How does a small helical protein hold on to a surface that is partly oily and partly charged? Our target, a DUF6586 family protein from Marinobacter, presents helices on which leucines lie close to arginine, lysine and glutamate. A binder has to cover the hydrocarbon without stranding those charges away from water.

The target sequence is: MASQWYSLVSRKIYLARTLLVQLDEAESLPLQEALWQGAVELCLRSRQLLLVMVTRLYQDKRSEPGTLEEMRAQLGDNIPEIAEFDALANGTSNWWTHLDQLEYDQTRPPPAKKTVSDENIIAVAVANGPDRSAKALSRTLAELKHFIDTLEDRHSEW

Our starting binder, a 74-residue miniprotein, is: SSEFSALLAAAAALIADALEKGSGSLSDSQKDLLKDIYEFLTEEAESGDISEDDKELLRIFKSMVDSYFKWDNS

The two are predicted to dock like this:
């Protein structure tokens, strides 16, 4: 039986994916931006709710960590899903780090100036920003959906 | 919540664009999407605290959707 948290996260992922499909047909820039922003916010919220979903597997008390660090503080380091999240967060290019880049990009004003010197590798990554294409976000959504489906299967058979 | 506001803004933009373009301007998939969003936002508004600005925009969004479907069916 699917959990109510799994159902909630799945619905947000569905809506985000559907907004991205409409983006390809959008003809005006304001509409394109609205669809993009809606999809990104739903993806970011879905990841946050995934943390809640996992936390509720291990605790009876209501707990809604907003970050991996808050989740770790509440559950400790011996939870398999925390190890999985750590691997994603410390990886180089995956759905988790893509969402990290999008989240950072959306919550900061553009830099006033850029210095391209000793920080060239890091500055180049920041200057290019996250991959903002609909295709990249669609891949991230598919990977996020696969992750929650695997998690639900792992815990629903008992 | 920020995702509620963003989804509402996106949906409102979709329907406002359709009203400007006229009857028959929404594909079947766009109509389905607007219905899904209509239901989702209604459920979220009933169960959560949303800003007064978002309550008013939601009312306007629903009115625009209702008007489009009435117009499109005539």
């Amino acid at each position: 039986m699917a959990s109510q948290w799994y159902s909630l996260v799945s619905r947000k992922i569905y809506l985000a994916r559907t907004l991205l499909v409409q983006l390809d047909e959008a003809e005006s820039l304001p509409l394109q931006e609205a669809l993009w922003q809606g999809a990104v916010e739903l993806c970011l919220r879905s990841r946050q709710l995934l943390l809640v979903m996992v936390t509720r597997l291990y605790q009876d008390k209501r707990s809604e960590p907003g970050t991996l660090e808050e989740m770790r503080a509440q559950l400790g380091d011996n939870i398999p899903e925390i190890a999985e999240f750590d691997a994603l967060a410390n990886g180089t290019s995956n759905w988790w780090t893509h969402l990290d880049q999008l989240e950072y990009d959306q919550t900061r004003p553009p830099p006033a100036k850029k210095t391209v010197s000793d920080e060239n590798i890091i500055a180049v990554a920041v200057a290019n920003g996250p991959d903002r294409s609909a295709k990249a976000l669609s891949r991230t959504l598919a990977e996020l959906k696969h992750f929650i489906d695997t998690l639900e299967d792992r815990h629903s058979e008992w | 919540s920020s995702e509620f506001s963003a989804l509402l803004a996106a949906a409102a933009a979709l329907i406002a664009d359709a009203l400007e373009k006229g009857s028959g301007s929404l594909s079947d998939s766009q109509k389905d999407l607007l219905k899904d969003i209509y239901e989702f936002l209604t459920e979220e508004a009933e169960s959560g605290d949303i800003s007064e600005d978002d309550k008013e925009l939601l009312r306007i969004f629903k009115s625009m959707v209702d008007s489009y479907f009435k117009w499109d069916n005539s």

Nothing here is measured: every structure and every effect on binding comes from a model. We compare each candidate with the reference, the best design so far. Initially that is the starting binder, which the calculation cannot place reliably on the target.

## Candidate 1

A10E/E44I gives a poorer predicted binder. It adds a charge to the binder's first helix and removes one from the second. Neither design has a dependable placement, so we cannot blame either mutation.

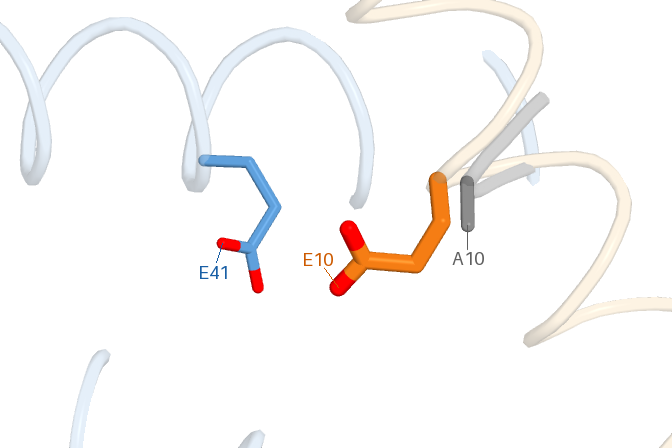
A10E near target Glu41, with the old binder overlaid on the new pose; in close-ups, old side chains are gray, new ones orange and target residues blue. Here and below, any dashes link polar atoms that lie close in one sampled model; the text counts only contacts that most of the models share.

## Candidate 2

L14F/Q30A is disfavored by the calculation. An aromatic ring enters the first helix and an amide leaves the second, but the binding position remains uncertain and offers no explanation.

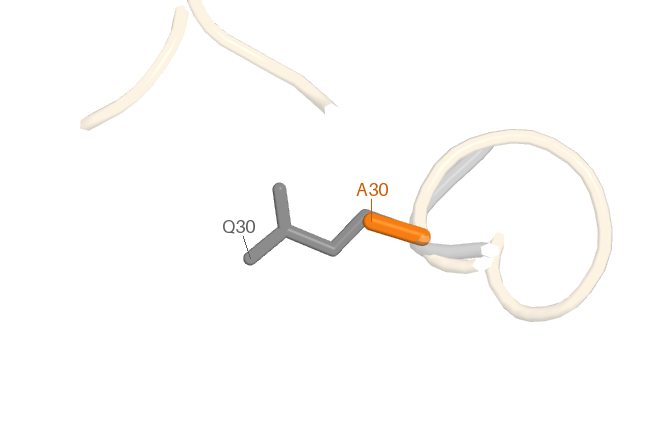
Q30A, with the old binder overlaid on the new pose and no target residue near enough to draw.

## Candidate 3

With E3F, the modelled interaction gets weaker. A carboxylate near the start of the first helix becomes a hydrophobic ring, again without trustworthy contacts to interpret.

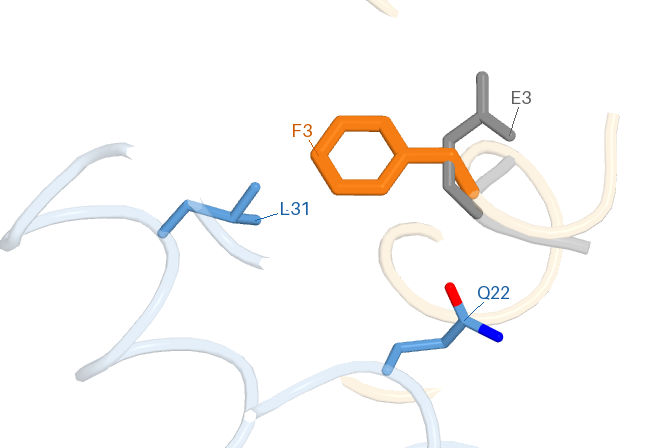
E3F with target Gln22 and Leu31, the old binder overlaid on the new pose.

## Candidate 4

L14Q is predicted to bind worse. Glutamine makes this first-helix position polar, which could cost hydrophobic burial, but the complex is too uncertain to say.

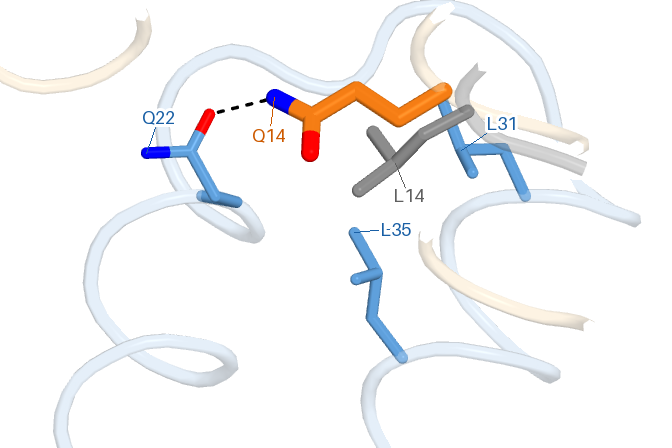
L14Q with target Gln22, Leu31 and Leu35.

## Candidate 5

A9N gives a better predicted binder and becomes the reference. We now have a credible arrangement of the two proteins. Yet Asn9, in the binder's first helix, only grazes target Ala34, so its own contact hardly explains the gain.

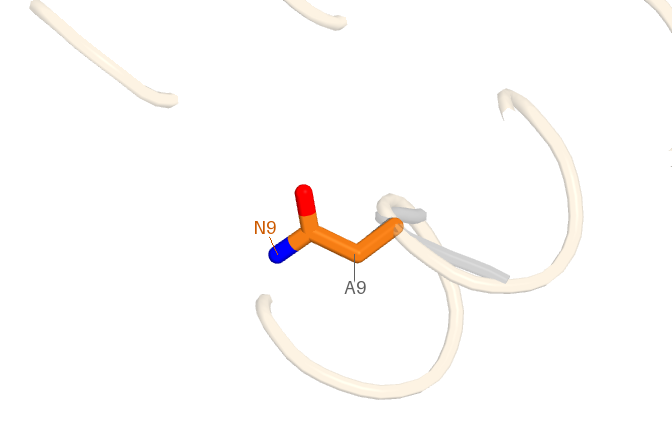
A9N, with no target residue near enough to draw.

## Candidate 6

E3D makes the modelled interaction much weaker. In the reference, binder Glu3 forms salt bridges with target Lys12 and Arg45 and rests against Glu41, Leu42 and Arg45. With aspartate, the well-defined placement disappears. The charge is the same and the chain is one carbon shorter, so reach probably matters.

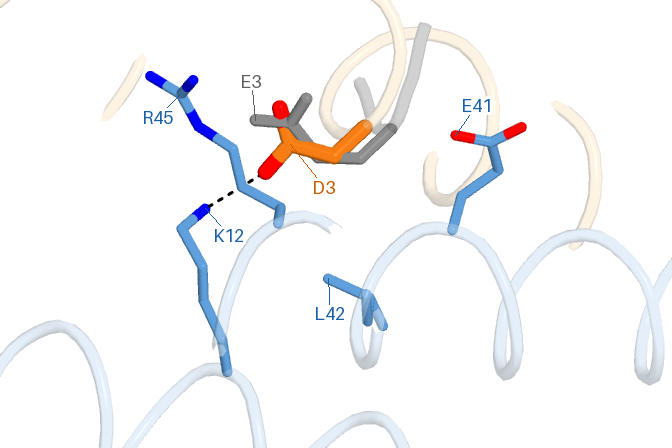
E3D with target Lys12, Glu41, Leu42 and Arg45.

## Candidate 7

The calculation disfavors S2L/A6V. Both first-helix positions meet target Glu41 in the reference, Ser2 through a hydrogen bond and Ala6 through packing. Leucine cannot make that bond, and valine adds branching. The binder no longer docks convincingly, though either mutation could be responsible.

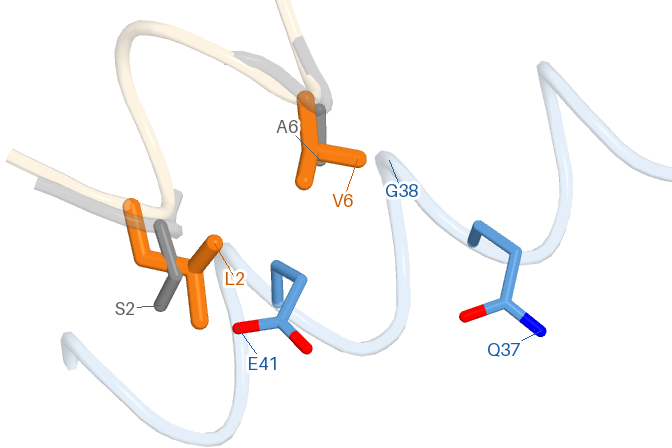
S2L/A6V with target Gln37, Gly38 and Glu41.

## Candidate 8

S2R is predicted to bind better, and we carry it forward. Where serine offered a hydrogen bond to target Glu41, arginine lies against that residue and forms a salt bridge. Complementary charge and added contact surface plausibly both help.

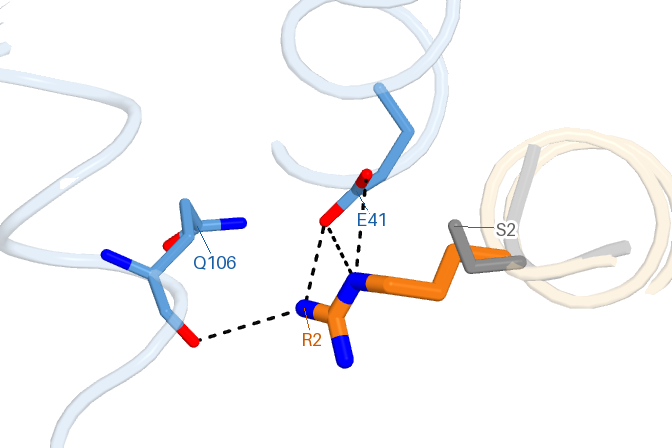
S2R with target Glu41 and Gln106.

## Candidate 9

R2K yields a poorer predicted binder. Lysine keeps both the packing and the salt bridge with target Glu41, so the contacts do not distinguish them. Perhaps arginine's flat guanidinium group pairs with the carboxylate in a better geometry.

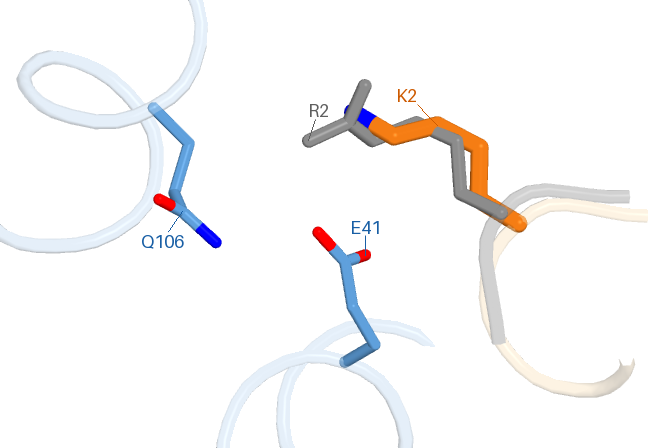
R2K with target Glu41 and Gln106.

## Candidate 10

For N9M, the prediction is worse binding. Methionine, like asparagine, only brushes target Ala34. Binder Leu14 even gains contact with target Leu31, so the interface gives no clear reason for the decline.

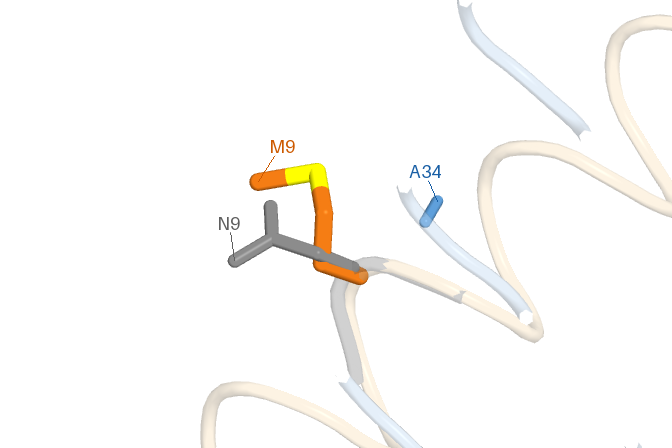
N9M with target Ala34.

## Candidate 11

M64Q is strongly favored by the calculation and becomes our reference. Position 64 lies in the binder's third helix, and neither residue makes sustained contact with the target. An effect through the binder's own fold is conceivable, but the contacts leave this large gain unexplained.

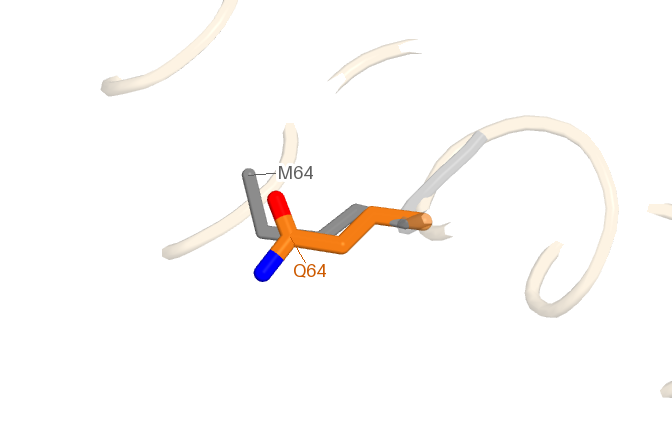
M64Q, with no target residue near enough to draw.

## Candidate 12

E3Q/A10W is a far poorer predicted binder. Glutamine removes the charge that pairs binder Glu3 with target Lys12 and Arg45, while tryptophan adds a large ring where Ala10 meets target Leu35. The placement becomes unreliable. Lost attraction and crowding are both plausible, and we cannot separate them.

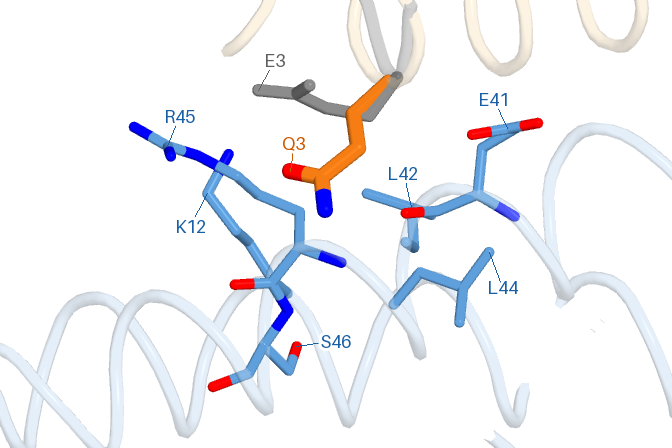
E3Q with target Lys12, Glu41, Leu42 and Arg45, the variant overlaid on the earlier design's pose.

## Candidate 13

With Q30T/F40D, both in the second helix, the modelled interaction gets stronger, and we keep the pair. Thr30 preserves glutamine's hydrogen bond and packing with target Gln22. Phe40 lay across target Arg11, Lys12 and Leu15; Asp40 contacts just Arg11, but adds a salt bridge to it.

The neighbors adjust too. Binder Asp36 now packs and pairs with target Arg11, and binder Leu14 reaches target Gln22. Meanwhile, binder Glu43 loses its salt bridge to Arg11, and binder Glu3 its bridge to target Arg45. Aspartates gathered around the arginine are an appealing explanation, but neither mutation is tested alone.

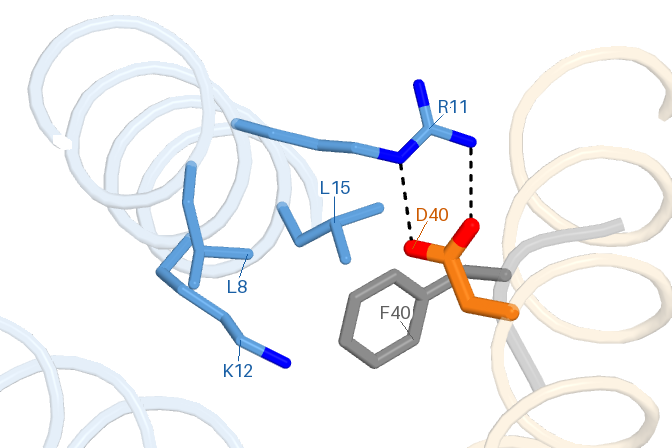
F40D with target Leu8, Arg11, Lys12 and Leu15.

## Candidate 14

A6P is predicted to bind much worse. Proline still touches target Glu41, but binder Arg2 stops packing there and binder Ala10 leaves target Leu19, although the Glu3 bridge to target Arg45 returns. Proline lacks a backbone amide hydrogen and constrains its neighbors, so it may distort the first helix.

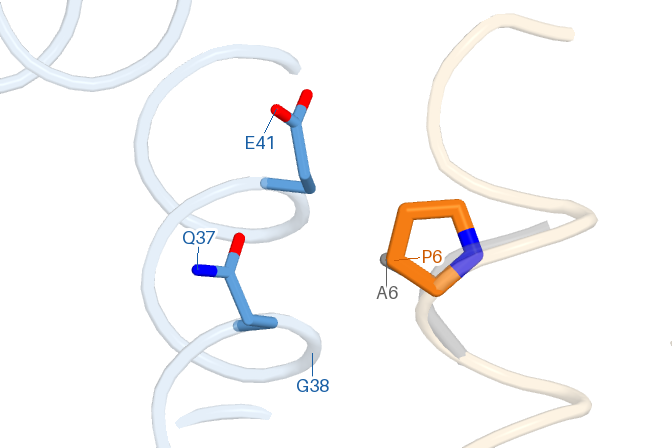
A6P with target Gln37, Gly38 and Glu41.

## Candidate 15

L14F, this time alone, greatly weakens the modelled interaction. Binder Leu14 nestles against target Gln22, Leu31 and Leu35; phenylalanine misses Leu35. Binder Leu33 gains target Gln22, but Leu7 and Ala10 lose target Leu42 and Leu19, respectively. The rigid ring seems to shift the helix. Together with the glutamine result, this suggests a need for both leucine's shape and its hydrophobicity.

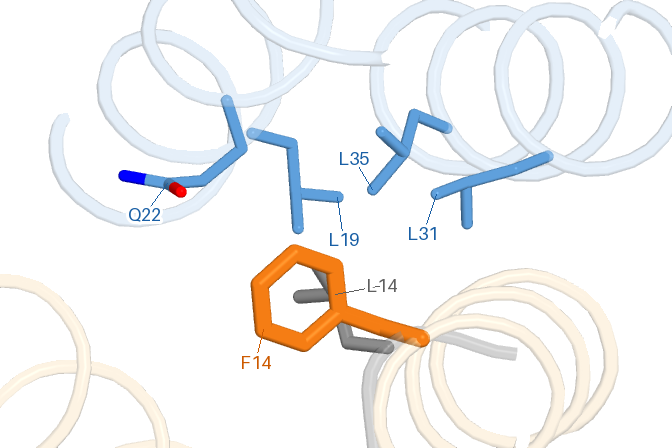
L14F with target Leu19, Gln22, Leu31 and Leu35.

## Candidate 16

The calculation strongly disfavors A6I. Isoleucine keeps alanine's contact with target Glu41 and adds Gly38. Elsewhere, binder Glu3 gains packing with target Lys12 and a bridge to Arg45, and binder Lys21 pairs with target Glu27. But Glu3 leaves target Glu41, and binder Leu7 and Ala10 again lose Leu42 and Leu19 on the target. Extra bulk probably wedges the helices apart, consistent with the valine and proline variants.

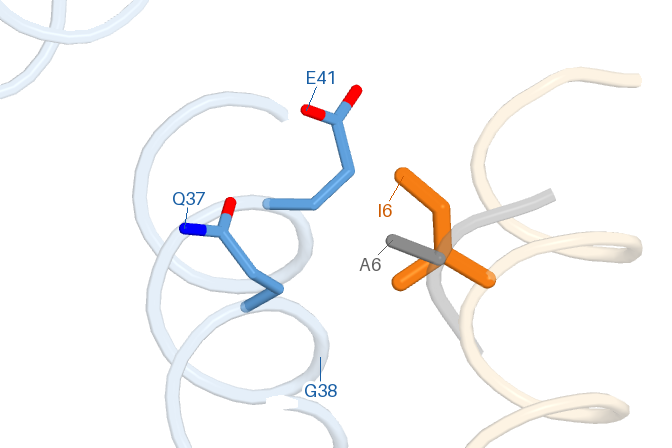
A6I with target Gln37, Gly38 and Glu41.

## Candidate 17

R2H/D36Y produces a poorer predicted binder. Histidine, shorter and mostly neutral, gives up arginine's salt bridge and scarcely reaches target Glu41. Tyrosine rests on target Leu15, abandoning aspartate's salt bridge to Arg11 and hydrogen bond to Tyr14. Binder Leu7 also loses target Leu42, while binder Glu3 and Leu33 gain interactions. Either lost charge pair could account for the result.

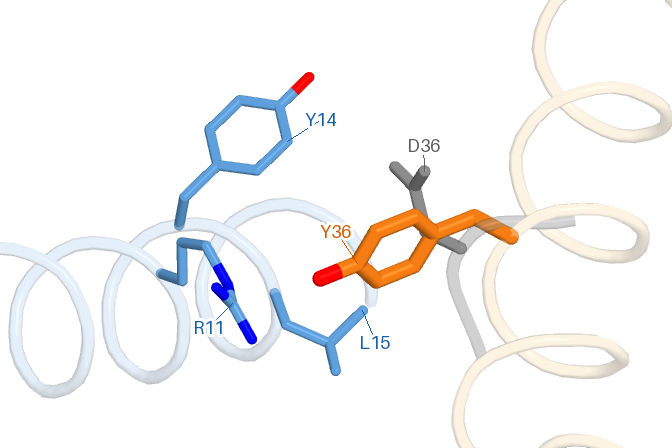
D36Y with target Arg11, Tyr14 and Leu15.

## Candidate 18

With D17W, predicted binding is far worse. Both residues lean on target Leu31 from the first helix, so the large ring finds no new partner. Binder Glu3 gains packing with target Lys12 and binder Lys21 pairs with target Glu27, but binder Leu7 parts from target Leu42. Bulk here may disturb the fit further along the helix.

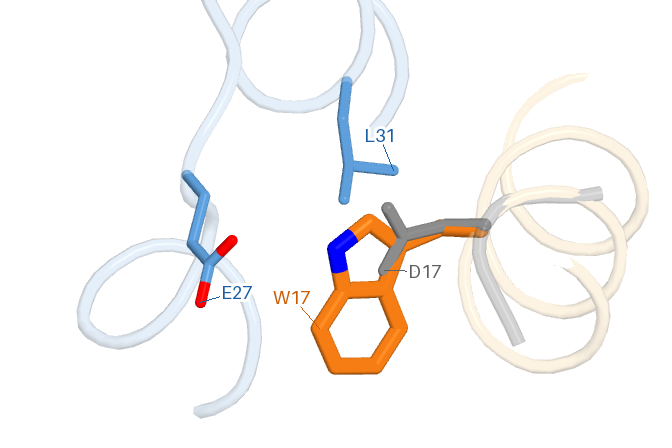
D17W with target Glu27 and Leu31.

## Candidate 19

E44L weakens the modelled interaction. Glu44, in the binder's second helix, forms a salt bridge with target Lys12, whereas leucine finds no lasting partner. Binder Ala10 also loses target Leu19 and Leu35, despite gains for binder Glu3, Ala13 and Leu33. The charge pair may help hold the binder in register.

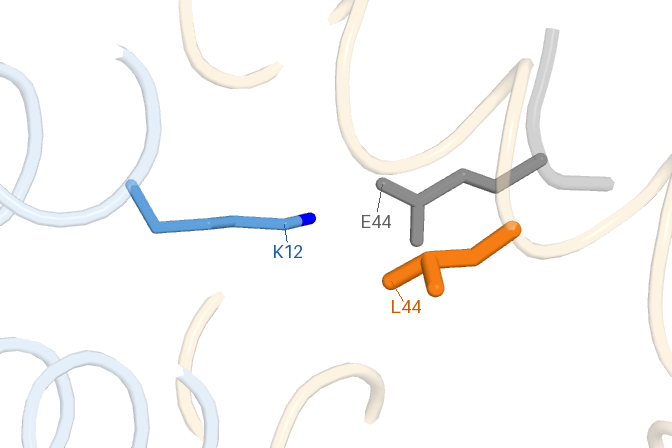
E44L with target Lys12.

## What the target asks for

The best design is candidate 13, carrying S2R/A9N/Q30T/F40D/M64Q. It is a far better predicted binder than our starting point, with a well-defined modelled interface.

Its sequence is: SREFSALLNAAAALIADALEKGSGSLSDSTKDLLKDIYEDLTEEAESGDISEDDKELLRIFKSQVDSYFKWDNS

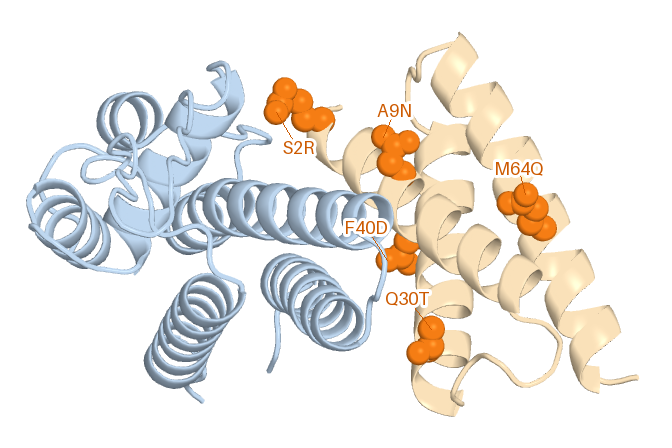
The final complex, with the target pale blue, the binder pale orange and side chains that differ from the start as orange spheres.

On the binder's first helix, the predictions favor charges with the right reach: Arg2 for target Glu41, and Glu3 for target Lys12, lying against Leu42 and Arg45. Further along, they favor a close fit of modest side chains. Ala6 meets target Glu41, Leu7 meets Leu42, Ala10 meets Leu19 and Leu35, Leu14 meets Gln22, Leu31 and Leu35, and Asp17 meets Leu31.

On the second helix, the favored design answers the target's positive charges with acids: Asp36 and Asp40 for Arg11, and Glu44 for Lys12. Binder Asp36 and Thr30 also hydrogen-bond to target Tyr14 and Gln22, respectively, and binder Leu33 covers target Thr18. Asn9 and Gln64 are favored as well, for reasons the contacts do not reveal.

The predictions argue against shortening Glu3, replacing Arg2 even with lysine, removing the charge at position 44, and putting proline or branching at position 6 or aromatic bulk at 14 and 17. Several disfavored candidates gain salt bridges while Leu7 or Ala10 loses contact with the target's leucines. So the calculation appears to favor charge pairing that leaves this close packing intact.